Interviewer: A histidine sits in a loop of our target, an ASCH domain-containing protein from Bacteriovoracales, with a nanobody modelled against it.

The target sequence is MSKKTYTGINIQHPISQLIVEGKKIIETRTYNIPGKYLNQEMALVETPGKNGKFKARIIAIIKFTECFQYQTKKEFYADSDKHCVTPSSPWAWEEGEKWGWKVCVVEKLPNFKTITKKKGIKFTLGITL

The starting nanobody is QVQLVETGGGLVQAGGSLRLSCAASGNISGIFYMGWFRQAPGKQRELVAAIFIGDFTLYADSVKGRFTISRDNTKGSVYLQMNSLKPEDTAVYYCAADDFFGGVPGIKYWGRGTQVTVSS

Structure prediction before any mutation:
Amino acid sequence: MSKKTYTGINIQHPISQLIVEGKKIIETRTYNIPGKYLNQEMALVETPGKNGKFKARIIAIIKFTECFQYQTKKEFYADSDKHCVTPSSPWAWEEGEKWGWKVCVVEKLPNFKTITKKKGIKFTLGITL
Amino acid sequence: QVQLVETGGGLVQAGGSLRLSCAASGNISGIFYMGWFRQAPGKQRELVAAIFIGDFTLYADSVKGRFTISRDNTKGSVYLQMNSLKPEDTAVYYCAADDFFGGVPGIKYWGRGTQVTVSS
């Protein structure tokens, strides 16, 4: 039985579920994707949040296929159907840079694998599946 | 500052239907996400269905086509219509909500749960 090691990206519930279901096809960040992760299979780690009642879990294998910078808020909100952020969202664009990371789901993992998340860090190295 | 109260659970035969209701009270104007989770004995709590303020809905693969989530914005209530129930749907069902306050996403409010038992 072979195992594969992934770098995981932490995405908090409920936003993680929008990616898995294909409703969110652009992840939004304030920075460019590190080049070493572009077009690489990564584990999607769903985090529970402060008052979550479940453990962090790996719910999918995903890939970021393209990264680009939004130049204006008008351009950004024209993509609301793709990144699922609206002006009333907690993640509404306030100040600074906004980047779109196009994402696709490589494989859903419906039998969730829980992990002990070591956090303060956006990427979790060394996830063996 | 938000309280969630579930109703509508019970015992039902396989193939039957139930409708769960979740009433939200308190400072509900900031809620952007409400949903249903369920937990069977010995299992992790799992998402069943959820609805965002813009009426985007999510369903677990296991319930798609059988369950429908809906919201009544005037009452601050969310509903889960559960049709074609199976014994595998047996669990405690919890209402959950998140709001804009605190600036960080993540479920902030949970109900006490309501038992759903599906007999064969």
């Amino acid at each position: 039985m072979s195992k594969k090691t992934y770098t995981g990206i932490n995405i908090q519930h409920p936003i993680s579920q929008l990616i898995v279901e294909g409703k969110k096809i652009i992840e939004t960040r304030t920075y460019n994707i590190p080049g070493k992760y572009l077009n690489q299979e990564m584990a999607l780690v769903e985090t529970p949040g402060k008052n979550g009642k479940f453990k962090a879990r790996i719910i999918a294998i995903i890939k970021f296929t393209e990264c680009f910078q939004y130049q204006t808020k008008k351009e950004f909100y024209a993509d609301s159907d793709k990144h699922c952020v609206t002006p009333s969202s907690p993640w509404a664009w306030e100040e600074g840079e906004k980047w779109g990371w196009k994402v696709c789901v490589v494989e859903k993992l419906p039998n969730f694998k829980t992990i002990t998340k070591k956090k303060g860090i956006k990427f979790t190295l060394g996830i063996t599946l | 500052q938000v309280q969630l109260v579930e109703t509508g659970g019970g015992l039902v035969q396989a193939g039957g239907s139930l409708r769960l209701s979740c009433a939200a009270s308190g400072n509900i104007s900031g809620i952007f996400y409400m949903g249903w989770f369920r937990q069977a004995p010995g299992k992790q709590r799992e998402l069943v269905a959820a609805i965002f303020i813009g009426d985007f809905t999510l369903y677990a693969d296991s319930v798609k086509g059988r369950f429908t989530i809906s919201r009544d914005n005037t009452k601050g209530s969310v509903y889960l219509q559960m049709n074609s129930l199976k014994p595998e749907d047996t669990a405690v069902y919890y209402c959950a909500a998140d709001d804009f306050f605190g600036g960080v996403p993540g479920i902030k409010y949970w109900g006490r749960g309501t038992q759903v038992t599906v007999s064969s």

What surrounds that histidine?

Designer: Numbering each chain sequentially, with no antibody scheme, it is target His13, and it meets the binder's Tyr33, Phe37, Leu47 and Ile107. All structures and binding outcomes here are computed predictions, not measurements.

Interviewer: What does Gly106 to Asp do to binding?

Designer: Decline, and the predicted drop is large. This glycine in the binder's CDR3 loop grazes target Gln12 and His13, while the candidate has no reliable placement. There may be little room for a side chain here.

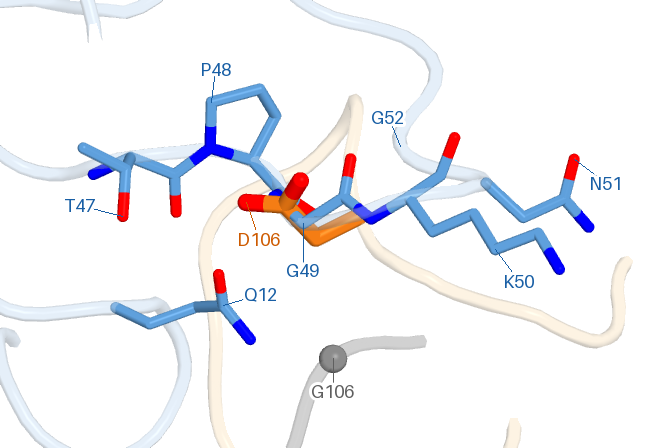
Gly106 to Asp near target Gln12 and Asn51, with the old residue gray, the new one orange and target residues blue. In every panel, a dashed line is a polar contact in that particular model; the text goes by what most predictions agree on, which may be fewer bonds.

Interviewer: True or false: relative to the parent sequence, our best so far, Tyr33 to Val would favor binding.

Designer: False; it is predicted to disfavor binding strongly. In CDR1, Tyr33 hydrogen-bonds to target His13 and rests against both it and Pro14. Valine has neither ring nor hydroxyl, which may explain why no convincing complex emerges.

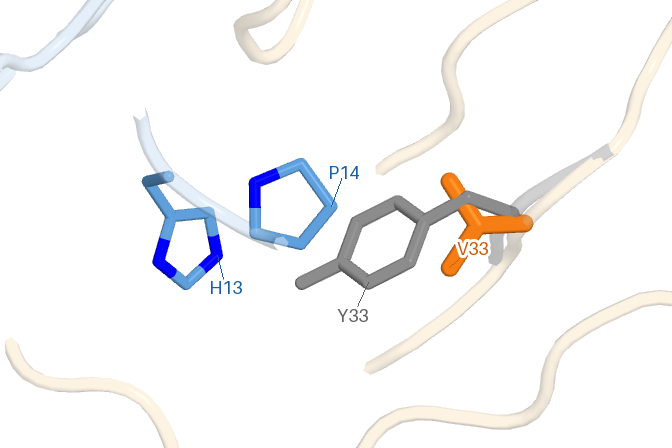
Tyr33 to Val, with target His13 and Pro14.

Interviewer: Pick the word for binding with Lys108 to Ser: stronger or weaker?

Designer: Weaker, by a wide predicted margin. The binder's Lys108, in CDR3, hydrogen-bonds through its backbone to target Asn51. Serine has the same backbone, so that contact doesn't explain the candidate's uncertain placement.

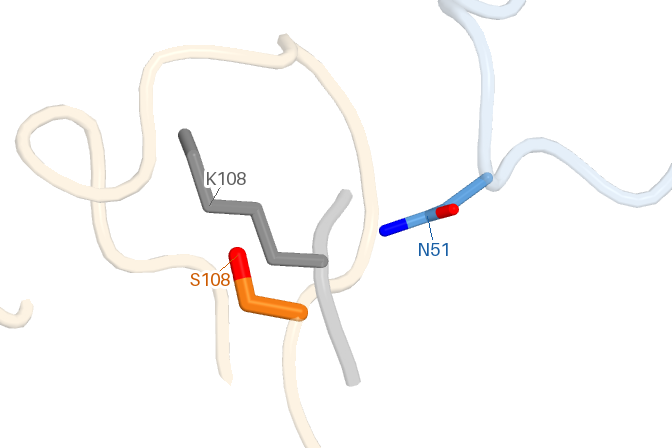
Binder Lys108 to Ser, with target Asn51.

Interviewer: If Pro105 to Gly were built, would it beat the parent sequence?

Designer: Probably not; it is expected to fall far short. Pro105 in CDR3 lies against target Trp91 and makes a backbone hydrogen bond to Gln12. Glycine removes the ring and may loosen the loop, and the candidate finds no clear fit.

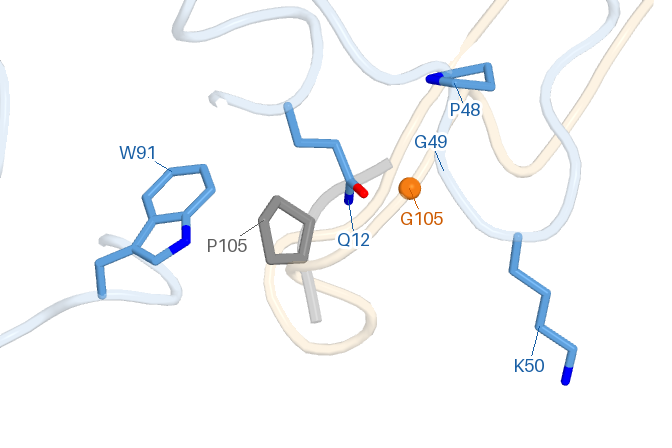
Pro105 to Gly, near target Gln12 and Trp91.

Interviewer: True or false: Phe100 to Trp would cost some binding.

Designer: False; it gains predicted binding and joins the parent sequence. At this CDR3 position, phenylalanine contacts target Ser89 and Pro90, while tryptophan keeps only Pro90. Elsewhere, binder Gln44 picks up target Phe112. The broader ring may suit the proline, though the gain could also come from that distant adjustment.

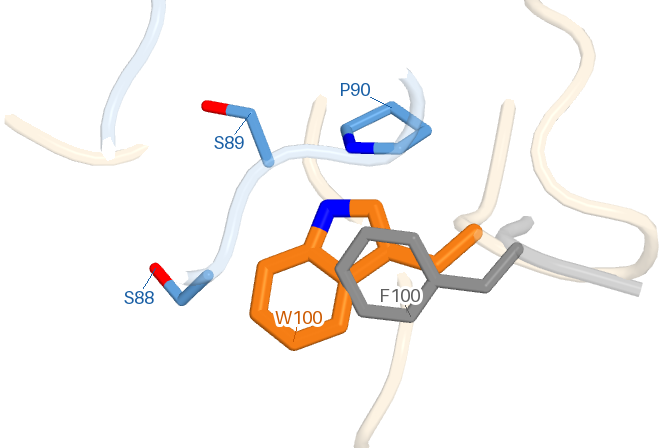
Phe100 to Trp, with target Ser88, Ser89 and Pro90.

Interviewer: Give me a verdict on the effect of Gly103 to Pro.

Designer: Decline, a steep one in the prediction. Gly103 in CDR3 only brushes target Pro90 and Trp91, yet the candidate cannot be placed with confidence. Proline may forbid a bend that glycine allows.

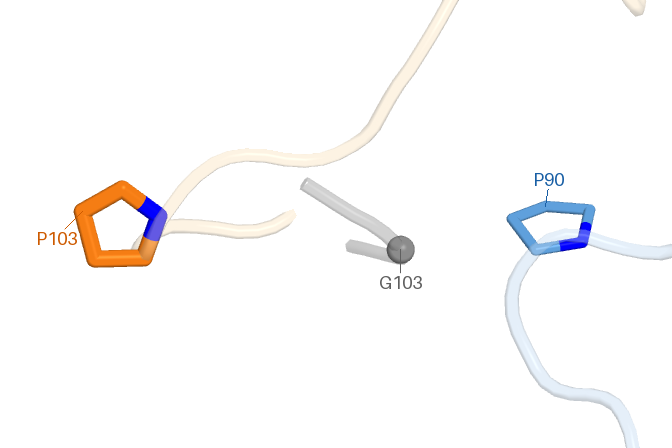
Gly103 to Pro, with target Pro90.

Interviewer: True or false: Phe56 to Trp would favor binding.

Designer: False; predicted binding is far poorer. Phe56 in CDR2 sits against target Leu18 and Lys23, whereas tryptophan gives no dependable arrangement. Its double ring may be the wrong shape for that surface.

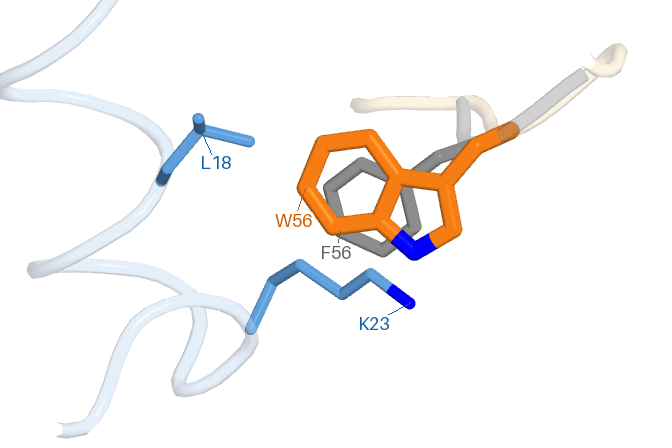
Phe56 to Trp, with target Leu18 and Lys23.

Interviewer: Stronger or weaker with Phe52 to Tyr?

Designer: Much weaker, as modelled. Phe52 in CDR2 covers target Pro14 and Leu18, a nonpolar patch on a helix. The candidate has no settled position, perhaps because burying the added hydroxyl there is costly.

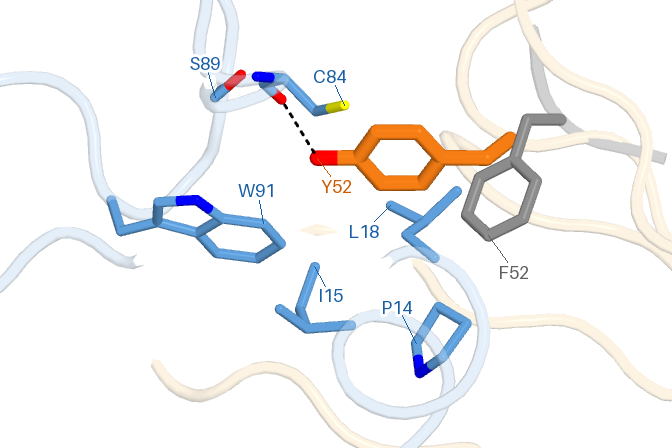
Phe52 to Tyr, near target Pro14, Ile15 and Leu18.

Interviewer: Would Tyr59 to Gln, once built, outdo the parent sequence?

Designer: Most likely, yes; predicted binding improves, and the mutation is kept. Tyr59 in CDR2 only skims target Glu21, and the smaller, polar glutamine makes no consistent target contact. The contacts leave this gain unexplained.

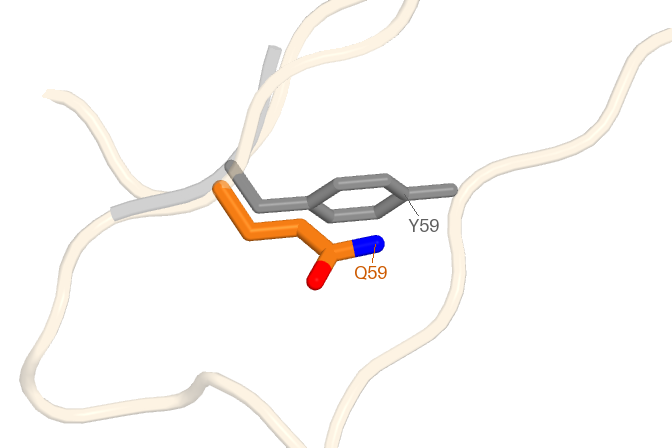
Tyr59 to Gln, with no target residue close enough to draw.

Interviewer: True or false: Gly106 to Tyr would sacrifice some binding.

Designer: True, and the computed loss is large. The glycine now lightly touches target Gln12, His13 and Pro14. Tyrosine, like aspartate, leaves the complex uncertain, suggesting a problem of space or backbone shape more than charge.

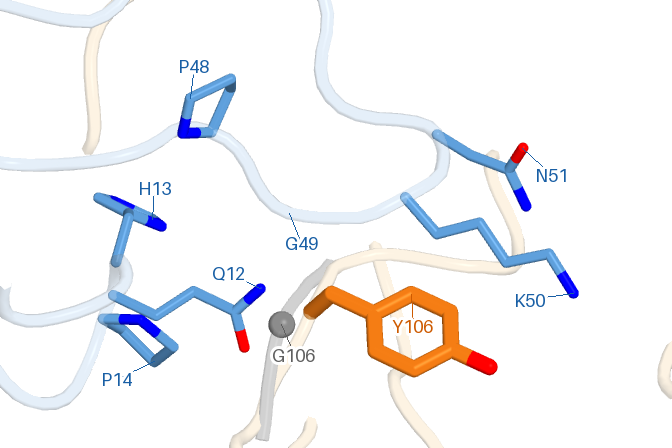
Gly106 to Tyr, near target Gln12, His13 and Pro14.

Interviewer: A verdict on Tyr33 to Glu together with Val104 to Ser?

Designer: Decline, predicted to be severe. Glutamate replaces the ring lying on target His13 and Pro14, while serine replaces a CDR3 valine that just reaches target Gln12. No reliable fit remains, and the mutations' effects cannot be separated.

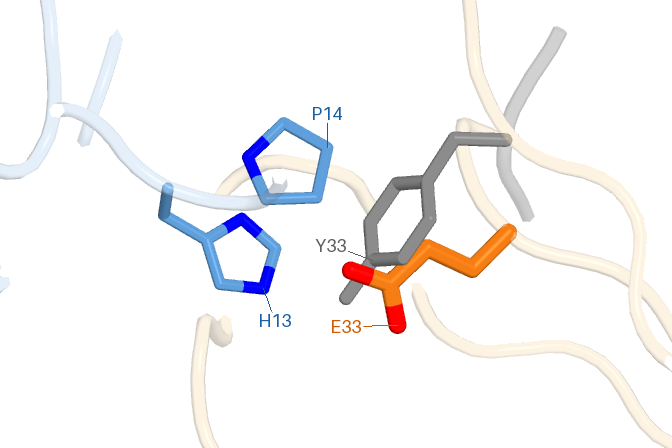
Tyr33 to Glu, with target His13 and Pro14.

Interviewer: True or false: Phe56 to Asp would help binding.

Designer: False; it is expected to hurt badly. In the current parent sequence, Phe56 contacts target Leu18, Glu21 and Lys23. Aspartate gives up that nonpolar cover and might repel Glu21, and the candidate's placement is unresolved.

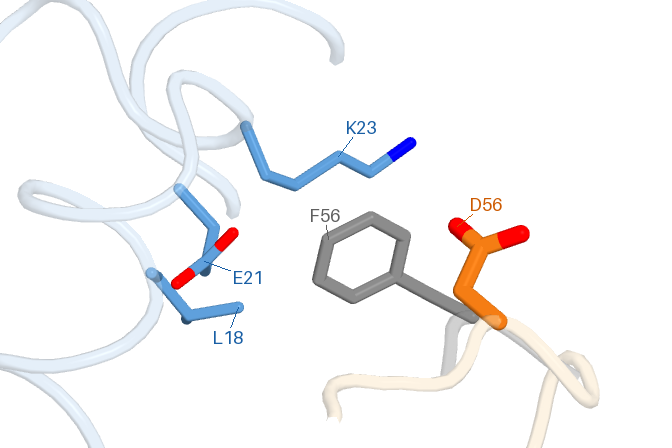
Phe56 to Asp, with target Leu18, Glu21 and Lys23.

Interviewer: Is binding stronger or weaker with Tyr33 to Ala?

Designer: Far weaker in the prediction, with no trustworthy pose. A methyl group cannot hydrogen-bond to target His13 and presumably leaves a gap over Pro14.

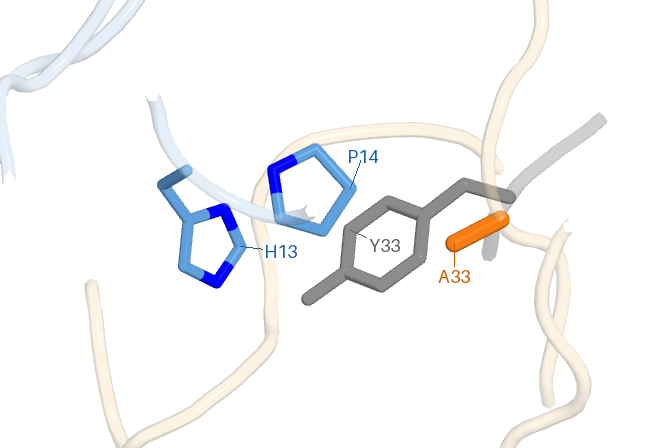
Tyr33 to Ala, with target His13 and Pro14.

Interviewer: Suppose Phe56 to Tyr and Ile107 to Ala were built together. Would they beat the parent sequence?

Designer: Probably not; modelled binding falls far short. One adds a hydroxyl near target Leu18, Glu21 and Lys23, and the other shortens a CDR3 side chain resting on target His13. Either or both could account for the poorly defined complex.

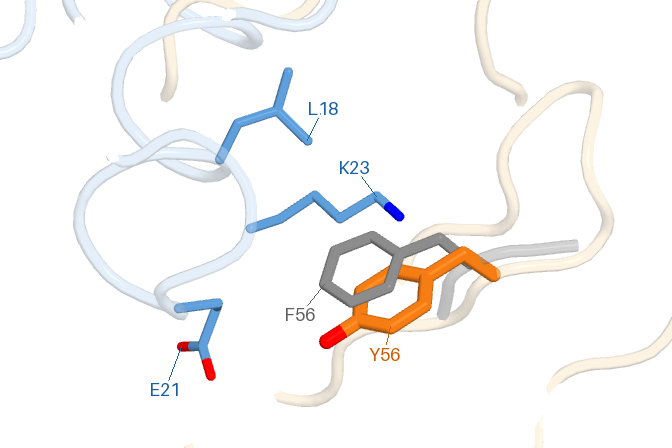
Phe56 to Tyr, with target Leu18, Glu21 and Lys23.

Interviewer: True or false: Ile107 to Gln would cost binding.

Designer: True, a great deal of predicted binding is lost. Isoleucine offers target His13 a branched, nonpolar surface. Flexible, polar glutamine probably supports that ring less well, and no clear binding arrangement appears.

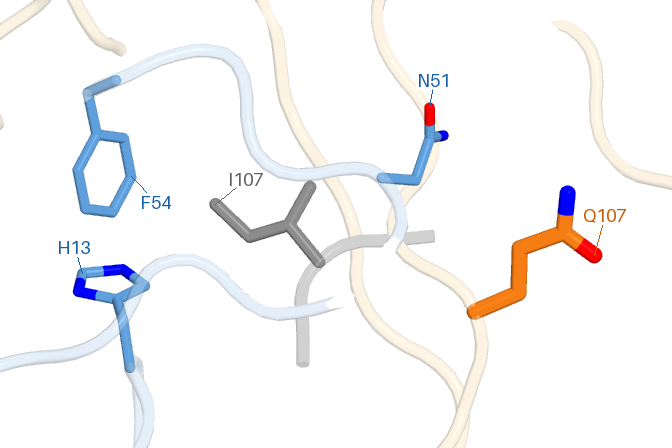
Ile107 to Gln, with target His13, Asn51 and Phe54.

Interviewer: Sum up Tyr33 to Phe.

Designer: Decline, and a large one as computed. The ring that meets target His13 and Pro14 is retained, yet the pose becomes unreliable. Only the hydroxyl is missing, which suggests the hydrogen bond to His13 matters.

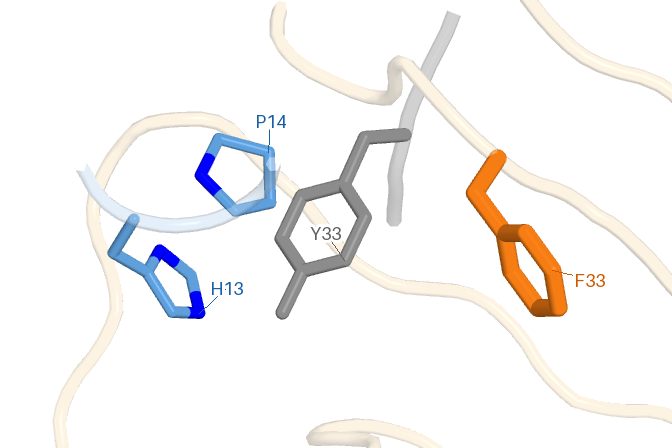
Tyr33 to Phe, with target His13 and Pro14.

Interviewer: True or false: Phe56 to Leu plus Gly106 to Pro would favor binding.

Designer: False; the pair is predicted to weaken it greatly. Leucine removes the flat ring beside target Leu18, Glu21 and Lys23, while proline constrains the backbone near target Gln12, His13 and Pro14. The candidate lacks a convincing fit, but neither mutation can be singled out.

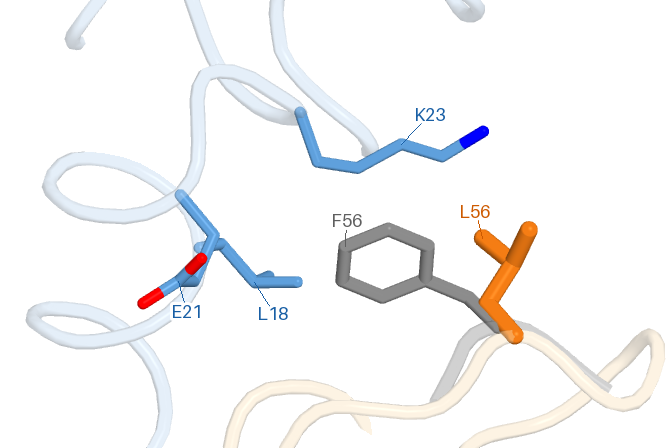
Phe56 to Leu, with target Leu18, Glu21 and Lys23.

Interviewer: Stronger or weaker with Phe52 to Trp and Trp100 to Tyr?

Designer: Stronger, by prediction, and both are kept. Trp52 retains target Pro14 and Leu18 and also reaches Gln17, while Tyr100 rests on target Pro90 as tryptophan does. Wider coverage of the helix may help, and it hints that tyrosine's problem at 52 is its hydroxyl more than its size. Still, the credit belongs to the pair.

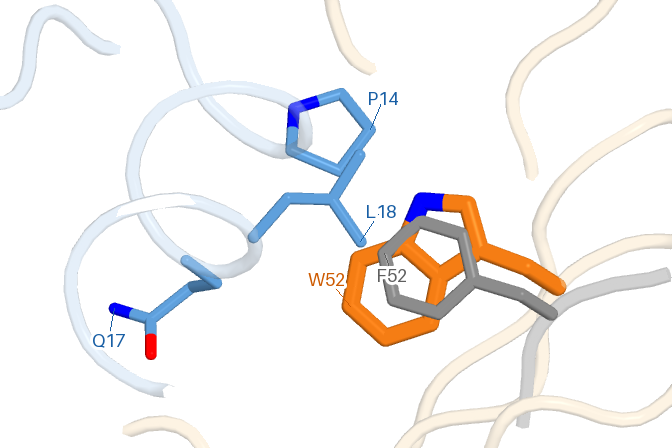
Phe52 to Trp, with target Pro14, Gln17 and Leu18.

Interviewer: Which design is best overall?

Designer: The one carrying Phe52 to Trp, Tyr59 to Gln and Phe100 to Tyr. Its predicted binding is far better than the starting nanobody's, though confidence in the interface is moderate.

Its sequence is QVQLVETGGGLVQAGGSLRLSCAASGNISGIFYMGWFRQAPGKQRELVAAIWIGDFTLQADSVKGRFTISRDNTKGSVYLQMNSLKPEDTAVYYCAADDYFGGVPGIKYWGRGTQVTVSS

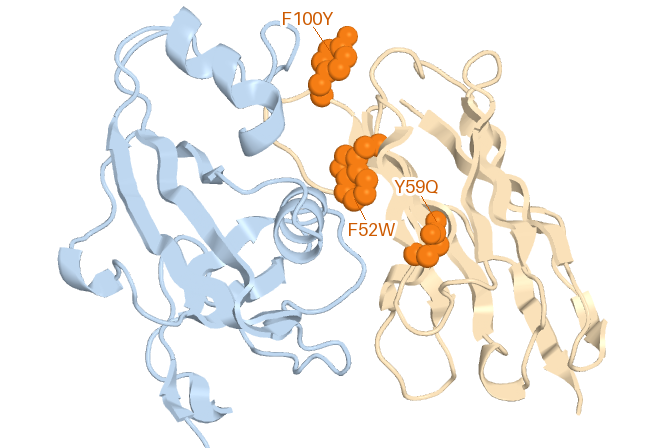
The whole final complex, with the target pale blue, the binder pale orange and side chains that differ from the start as orange spheres.

Interviewer: What does this target want from a binder?

Designer: The predictions favor surrounding target His13 with a hydrogen-bonding tyrosine at binder position 33 and a nonpolar isoleucine at 107. Along the target helix they favor phenylalanine at 56 and tryptophan at 52, the latter paired with tyrosine at 100 against target Pro90. Glutamine is preferred to tyrosine at 59, for unclear reasons.

The binder's framework also carries contacts, though no mutation tests them. Phe37 and Leu47 flank target His13, while Gln44, Arg45 and Trp110 hydrogen-bond to the target stretch from Asn51 to Arg57.

In CDR3, the predictions favor keeping Gly103, Pro105, Gly106 and Lys108. They argue against adding a side chain at 106, removing the hydroxyl at 33, adding one at 52, or putting extra bulk or a negative charge at 56.